Scientist: How does a binder cover a surface where greasy side chains lie among charged and hydrogen-bonding groups, without leaving those groups buried and unpaired? That is the problem posed by this site on an anti-sigma factor antagonist from Mycobacteriaceae.

The target sequence is: MRLLAVEHEAHDDVVIVSVKGDVDSSNVGELAAHLATALELASAQPIRPVVIDLQAVDFFGSAALNAVLDCHEDAKAGGTSIRLVADHDQVLRPIQVTELDRVFDIYPTFAAALQRRRQ

The starting design, a 90-residue minibinder, is: LKVPALLQKKGAKVFVTIMVVTGEFPRFTELEIEPSQIGVPEGATPEEIMKNDVAFNRIVELLRKNRKKLGLTKKMLKMAIDFLKRERAN

Structure prediction before any mutation:
Amino acid sequence: MRLLAVEHEAHDDVVIVSVKGDVDSSNVGELAAHLATALELASAQPIRPVVIDLQAVDFFGSAALNAVLDCHEDAKAGGTSIRLVADHDQVLRPIQVTELDRVFDIYPTFAAALQRRRQ
Amino acid sequence: LKVPALLQKKGAKVFVTIMVVTGEFPRFTELEIEPSQIGVPEGATPEEIMKNDVAFNRIVELLRKNRKKLGLTKKMLKMAIDFLKRERAN
């Protein structure tokens, strides 16, 4: 079992959420709380995107998919957007199979996510 | 209506993750399966399980037995099973 660790940091031009470990139904509330706080910060003026760094995630199950999708919808409603950073199958495969890669903006590296390509 | 599904592993435990898309808001549910329930070793990967005819058939039976607990209509369950069958074919 890999313990969940979530942190967020607000910067002038982006809010970053860093996620590590397993995300499942037993702990997704912690992820959701950090995402909600990050989105509040990102929606304040000046409005900023939220970058969710999933590169250290070991398990990305249905609870995680739901939490990130809810964050995506809330970001849209608040006039901002989310960007996901992931380059490994534990995160990419569930997103691709569910066709949520058509919904999410996914970047293979943190640097790519910060370049603000594709709105 | 779309009902994609996949197998995932968390340690030894096998999960069938199912998404139900009925318009604007998709919903997720999952069935947790112990490897012994489908006759596979604890180290079997999702890919290996999907290629194992006996294990796959047992997964389908477990999904049918748990349809109501998963919150799936008979149509949704059939669509999820059909999705998994297409995934295992290629």

Colleague: The target's helices present Leu65, Leu69, Pro94, Val97 and Leu100 alongside Ser62, Asn66, Asp70, Arg93 and Thr98, while its loops contribute Phe59, Asp22 and Asp24. Every structure and binding effect we discuss is inferred by computation, and none is measured.

Scientist: What does Leu6→Asp do in the binder's first strand?

Colleague: It scores far below the starting design. Leu6 rests against the target's Arg93, Pro94 and Val97, whereas with aspartate the binder cannot be placed reliably. A short, charged side chain probably suits this largely nonpolar patch poorly, even with an arginine nearby.

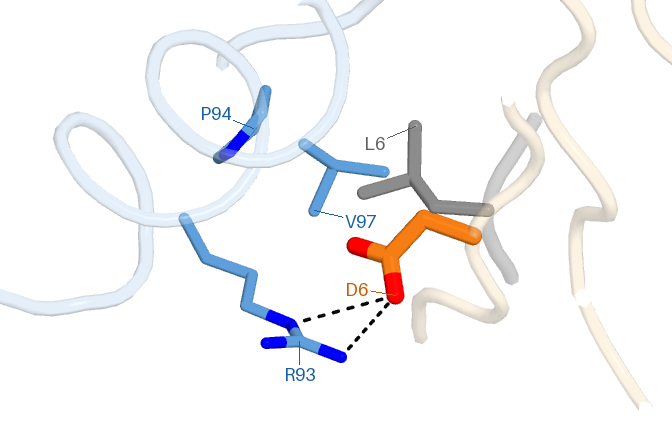
Leu6→Asp beside target Arg93, Pro94 and Val97, with the old side chain in gray, the new one in orange and target residues in blue. In every panel, a dashed line is a polar contact in that particular model; some don't hold up in repeat predictions, and the text doesn't count them.

Scientist: And Glu30→Asp, in the third strand?

Colleague: That design scores far above the start and becomes the best design so far, so Asp30 carries forward. Both acids hydrogen-bond to the target's Ser62, but the shorter one also nestles against it. The binder's Phe28 gains contact with target Leu69 and Thr98, plus a backbone hydrogen bond to Asn66, and binder Lys2 no longer lies near the like charge of target Arg102. The shorter reach may let the strand settle more closely.

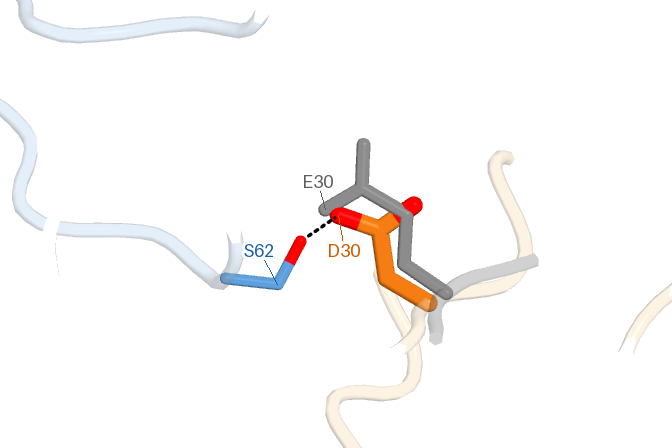
Glu30→Asp with the target's Ser62.

Scientist: How does Leu7→Met fare in the first strand?

Colleague: It scores below the best design so far. Either residue hydrogen-bonds to the target's Arg93 through its backbone, so the contacts don't explain the drop.

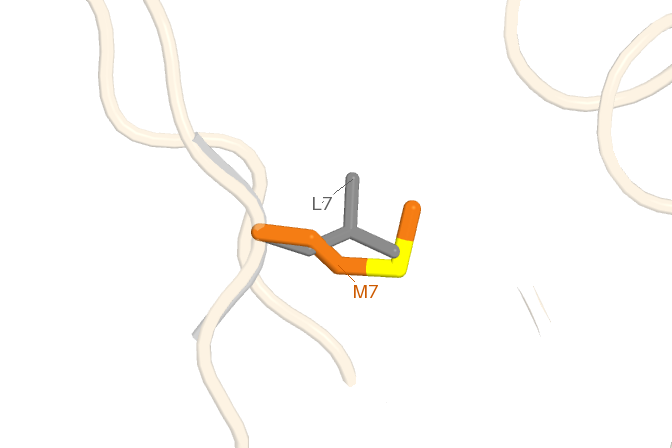
Leu7→Met, with no target residue near enough to draw.

Scientist: What about Phe28→Ser, in the third strand?

Colleague: Serine scores far below phenylalanine. Phe28 spreads across the target's Ser62, Leu65, Asn66, Leu69, Thr98 and Leu100. Serine keeps the backbone bond to Asn66 and adds hydrogen bonds to that residue and the Ser62 backbone, but reaches neither the leucines nor Thr98. The new polar bonds apparently cannot repay the lost hydrophobic burial.

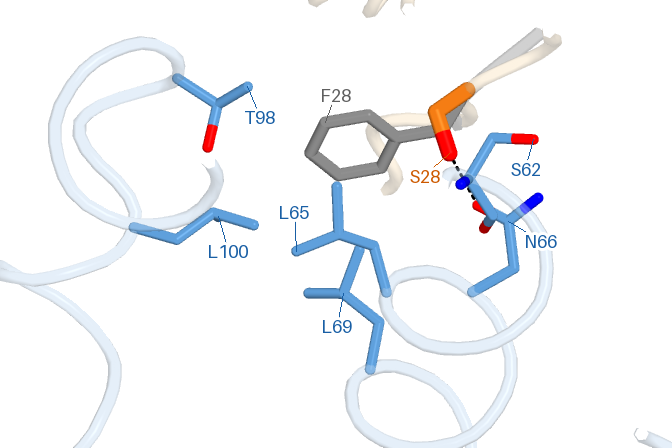
Phe28→Ser among target Ser62, Leu65, Asn66, Leu69, Thr98 and Leu100.

Scientist: Next door in the binder, what comes of Arg27→His?

Colleague: The result scores far below the best design so far. Arginine lies along the target's Asn66, hydrogen-bonds to it and forms a salt bridge with Asp70. Histidine only grazes Asn66, and probably lacks both the length and the dependable positive charge for this job.

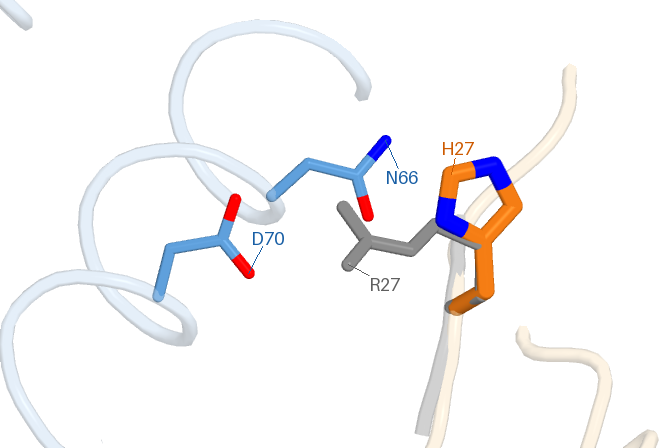
Arg27→His with target Asn66 and Asp70.

Scientist: And Phe28→Pro?

Colleague: With proline, the design scores far below the phenylalanine version. It still touches the target's Ser62 and Asn66, but gives up the leucines, Thr98 and the backbone hydrogen bond. As with serine, lost nonpolar coverage is a likely cause, and proline, with its constrained backbone and no amide hydrogen, may also distort the strand.

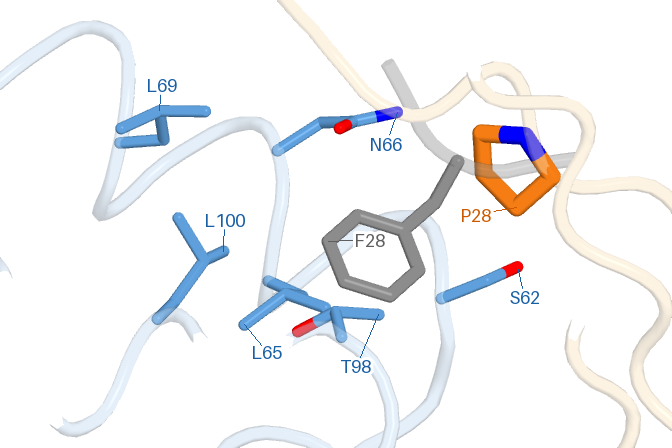
Phe28→Pro with target Ser62, Leu65, Asn66, Leu69, Thr98 and Leu100.

Scientist: What happens with Lys10→Leu in the first strand?

Colleague: It scores far below the best design so far. Lysine lies against the target's Asp22 and Phe59 and pairs its charge with Asp24. The leucine design has no trustworthy modelled placement, which suggests that these acidic loops need a positive partner and that hydrocarbon alone won't do.

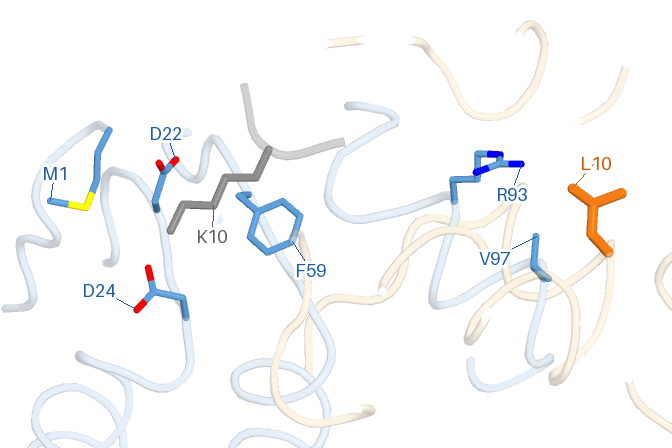
Lys10→Leu laid onto the earlier design's pose, with target residues including Asp22, Asp24 and Phe59.

Scientist: In the same strand, how about Gln8→Tyr?

Colleague: Tyrosine scores far below glutamine. Gln8 touches the target's Phe59 and hydrogen-bonds to the backbone of Phe60, while the ring contacts Gln90 and Pro94 instead. Other contacts shift too, with binder Met19 leaving target Leu100 and gaining Pro94 and Val97. Trading a backbone anchor for bulk seems to disturb the fit.

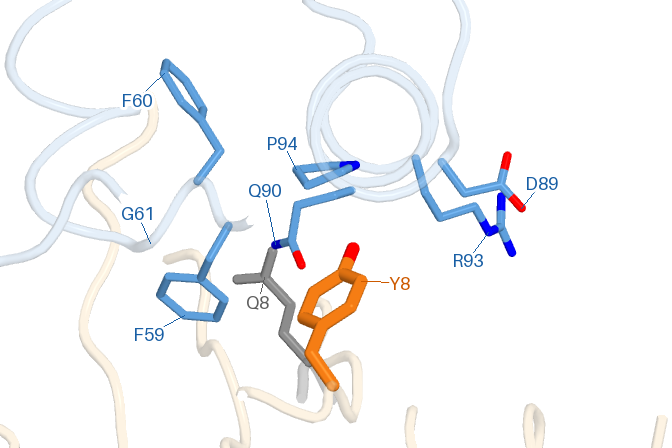
Gln8→Tyr with target residues including Phe59, Phe60, Gln90 and Pro94.

Scientist: What does Phe15→Tyr do in the second strand?

Colleague: It scores above the best design so far and takes its place, so Glu30→Asp/Phe15→Tyr carries forward. Both rings sit against the target's Phe59. The hydroxyl might suit a partly exposed position, but no new contact accounts for the gain.

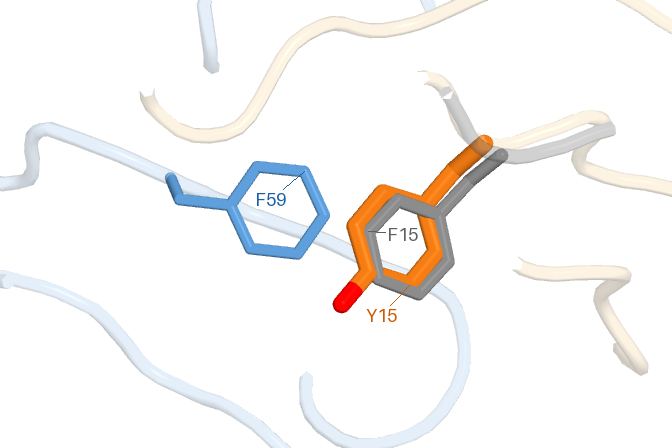
Phe15→Tyr beside the target's Phe59.

Scientist: And Lys75→Glu, in the binder's third helix?

Colleague: The two designs score about level, and lysine stays. Neither residue keeps up any contact with the target, which probably explains why reversing the charge matters so little.

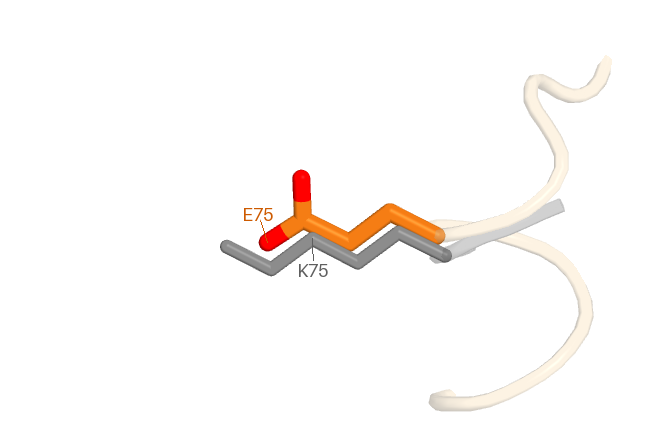
Lys75→Glu, with no target residue within drawing range.

Scientist: How does Phe25→Lys do, in the loop before the third strand?

Colleague: This replacement scores far below the best design so far. Phenylalanine merely brushes the target's Asp70, whereas lysine forms salt bridges with Asp70 and Glu73. However, the binder's Arg27 loses its own bridge to Asp70 and its hold on Asn66. The new charge may displace a more useful partner.

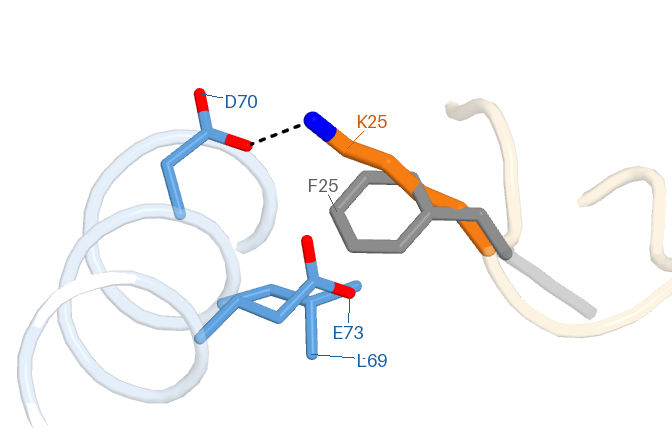
Phe25→Lys with target Leu69, Asp70 and Glu73.

Scientist: What about Gln37→Glu, in another binder loop?

Colleague: It scores much the same as the best design so far and isn't kept. Amide and acid alike make no lasting contact with the target.

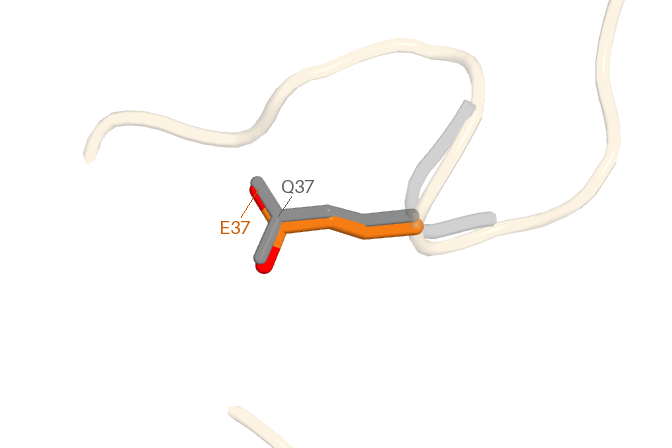
Gln37→Glu, with no target residue close enough to show.

Scientist: And Leu1→Asn, at the binder's amino terminus?

Colleague: Asparagine scores on a par with leucine, which remains. Whether greasy or polar, this end residue doesn't engage the target consistently.

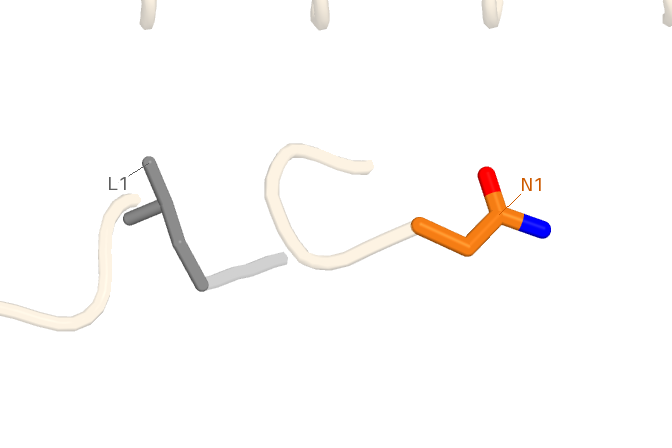
Leu1→Asn, with the old binder laid onto the new pose and no target residue near enough to draw.

Scientist: What follows from Asn52→Asp, in a binder loop?

Colleague: The design scores about even with the best design so far, so Asn52 stays. The position has no stable target partner before or after.

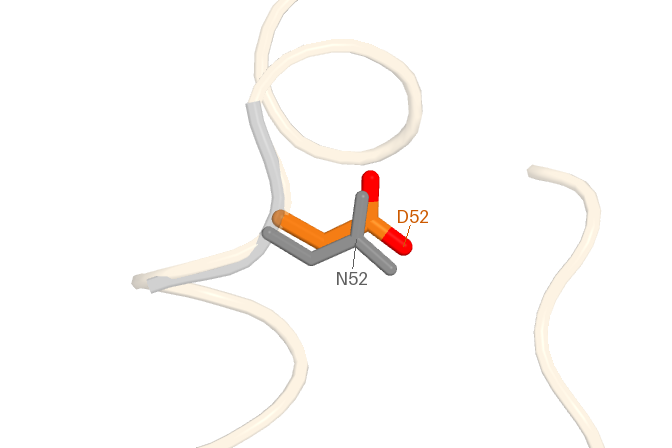
Asn52→Asp, with no target residue close enough to appear.

Scientist: How about Pro4→Ala, in the binder's opening loop?

Colleague: Alanine scores roughly level with proline and isn't adopted. Each touches the target's Thr98, so the proline ring appears unnecessary for that contact.

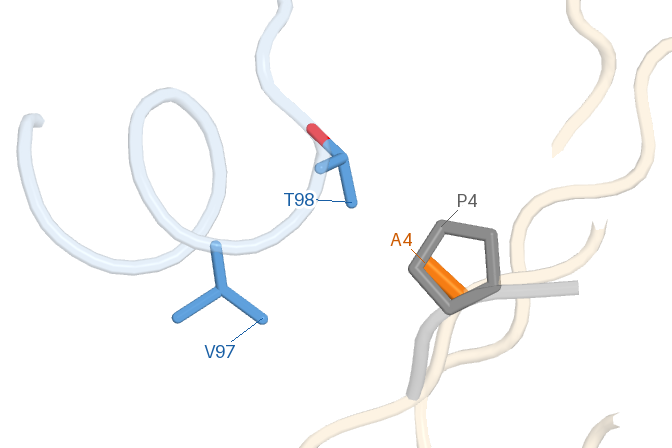
Pro4→Ala near target Val97 and Thr98.

Scientist: And Pro4→Ile?

Colleague: It also scores about the same, leaving proline in place. Isoleucine reaches the target's Val97 as well as Thr98, while binder Leu6 loses contact with target Arg93. Those changes may offset each other, or the position may simply be tolerant.

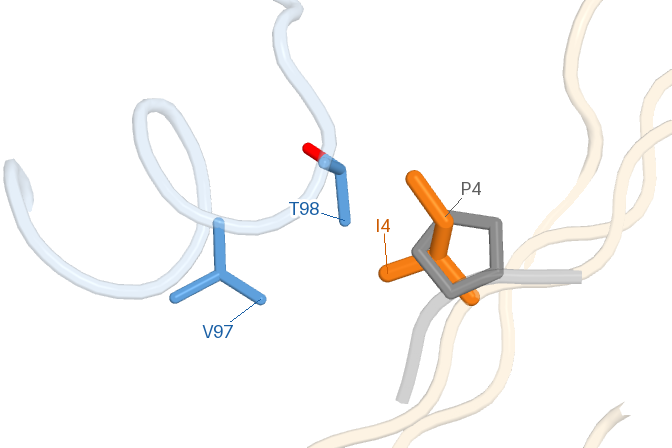
Pro4→Ile near target Val97 and Thr98.

Scientist: What does Phe83→Lys do in the third helix?

Colleague: That design scores far below the best design so far. The ring leans on the target's Val97, whereas lysine finds no regular partner there. Binder Arg27 also loses its contacts with target Asn66. Phenylalanine probably helps bury Val97, and may support the binder's own packing.

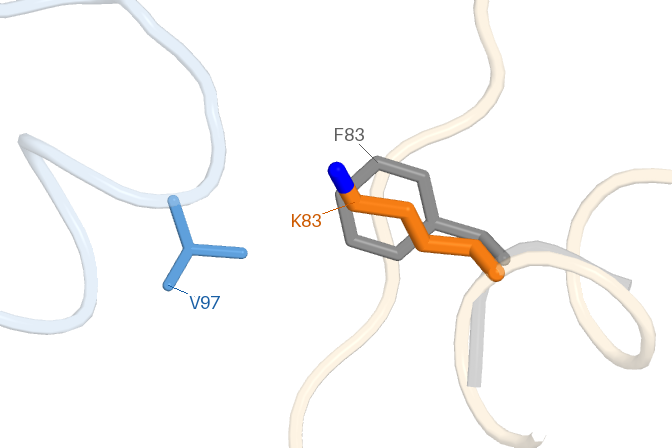
Phe83→Lys beside the target's Val97.

Scientist: Back in the first strand, what about Leu6→Glu?

Colleague: Glutamate scores far below leucine. It still touches the target's Arg93 and Val97, and even forms a salt bridge with Arg93, but loses Pro94. Together with the aspartate result, this suggests that nonpolar coverage is worth more here than charge pairing.

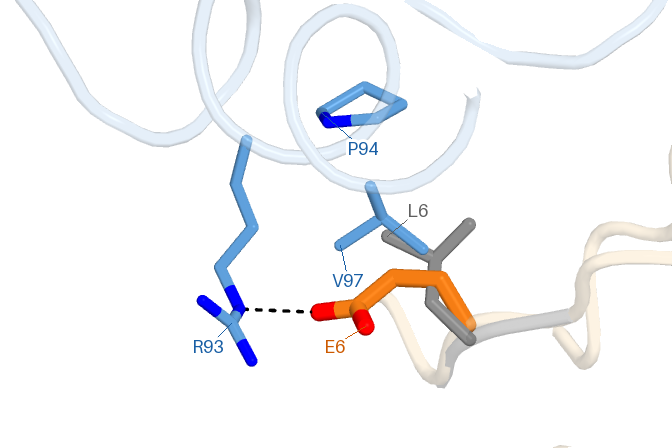
Leu6→Glu with target Arg93, Pro94 and Val97.

Scientist: And Glu87→Gln, in the third helix?

Colleague: It scores about level with the best design so far, and glutamate stays. A salt bridge to the target's Arg93 gives way to glancing contact with Arg93 and Val97. That bridge seems to contribute little, perhaps because water competes for both charges.

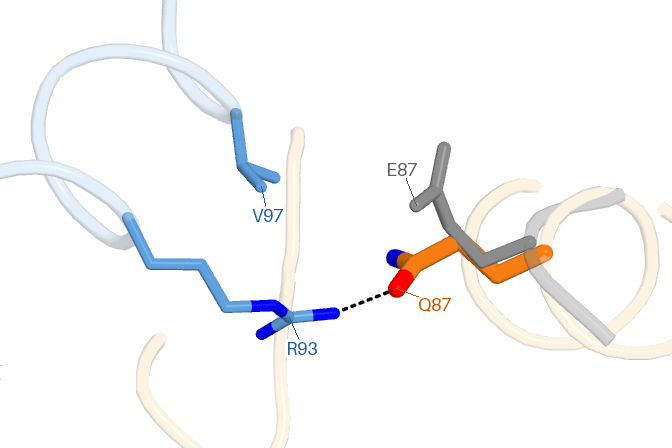
Glu87→Gln with target Arg93 and Val97.

Scientist: Which design is best overall?

Colleague: The one carrying Glu30→Asp/Phe15→Tyr. It scores far above the start, and its interface is predicted with confidence.

Its sequence is: LKVPALLQKKGAKVYVTIMVVTGEFPRFTDLEIEPSQIGVPEGATPEEIMKNDVAFNRIVELLRKNRKKLGLTKKMLKMAIDFLKRERAN

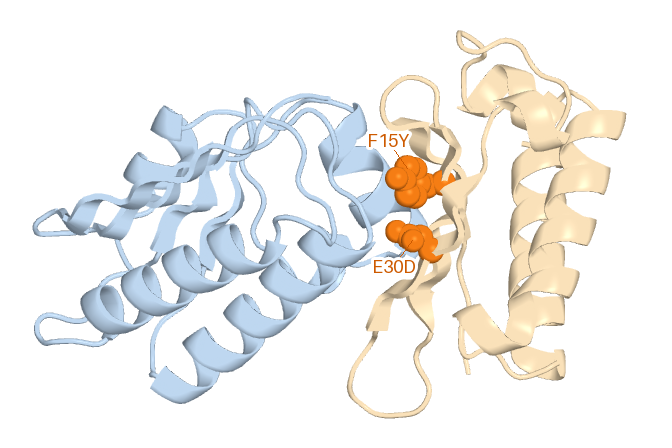
The whole final complex, with the target in pale blue, the binder in pale orange and the side chains from Glu30→Asp/Phe15→Tyr as orange spheres.

Scientist: So what does this target want from a binder?

Colleague: The predictions favor hydrophobic cover for the target's helices. That means a large ring at binder position 28 over target Leu65, Leu69 and Leu100, leucine at 6 against Pro94 and Val97, and phenylalanine at 83 beside Val97.

Around that cover, they favor polar side chains of the proper reach. The binder's short Asp30 meets target Ser62, its Arg27 spans target Asn66 and Asp70, its Gln8 bonds to the target's Phe60 backbone, and its Lys10 pairs with target Asp24. Against the target's Phe59, tyrosine is preferred to phenylalanine at binder position 15. Binder positions 1, 4, 37, 52, 75 and 87 tolerate the replacements tried.

The predictions argue against putting charge on the nonpolar patches, shrinking binder residue 28, putting a bulky ring at 8, or removing the positive charge at 10 or 27. They also discourage adding hydrogen bonds or salt bridges at the expense of hydrophobic contact or an established polar partner.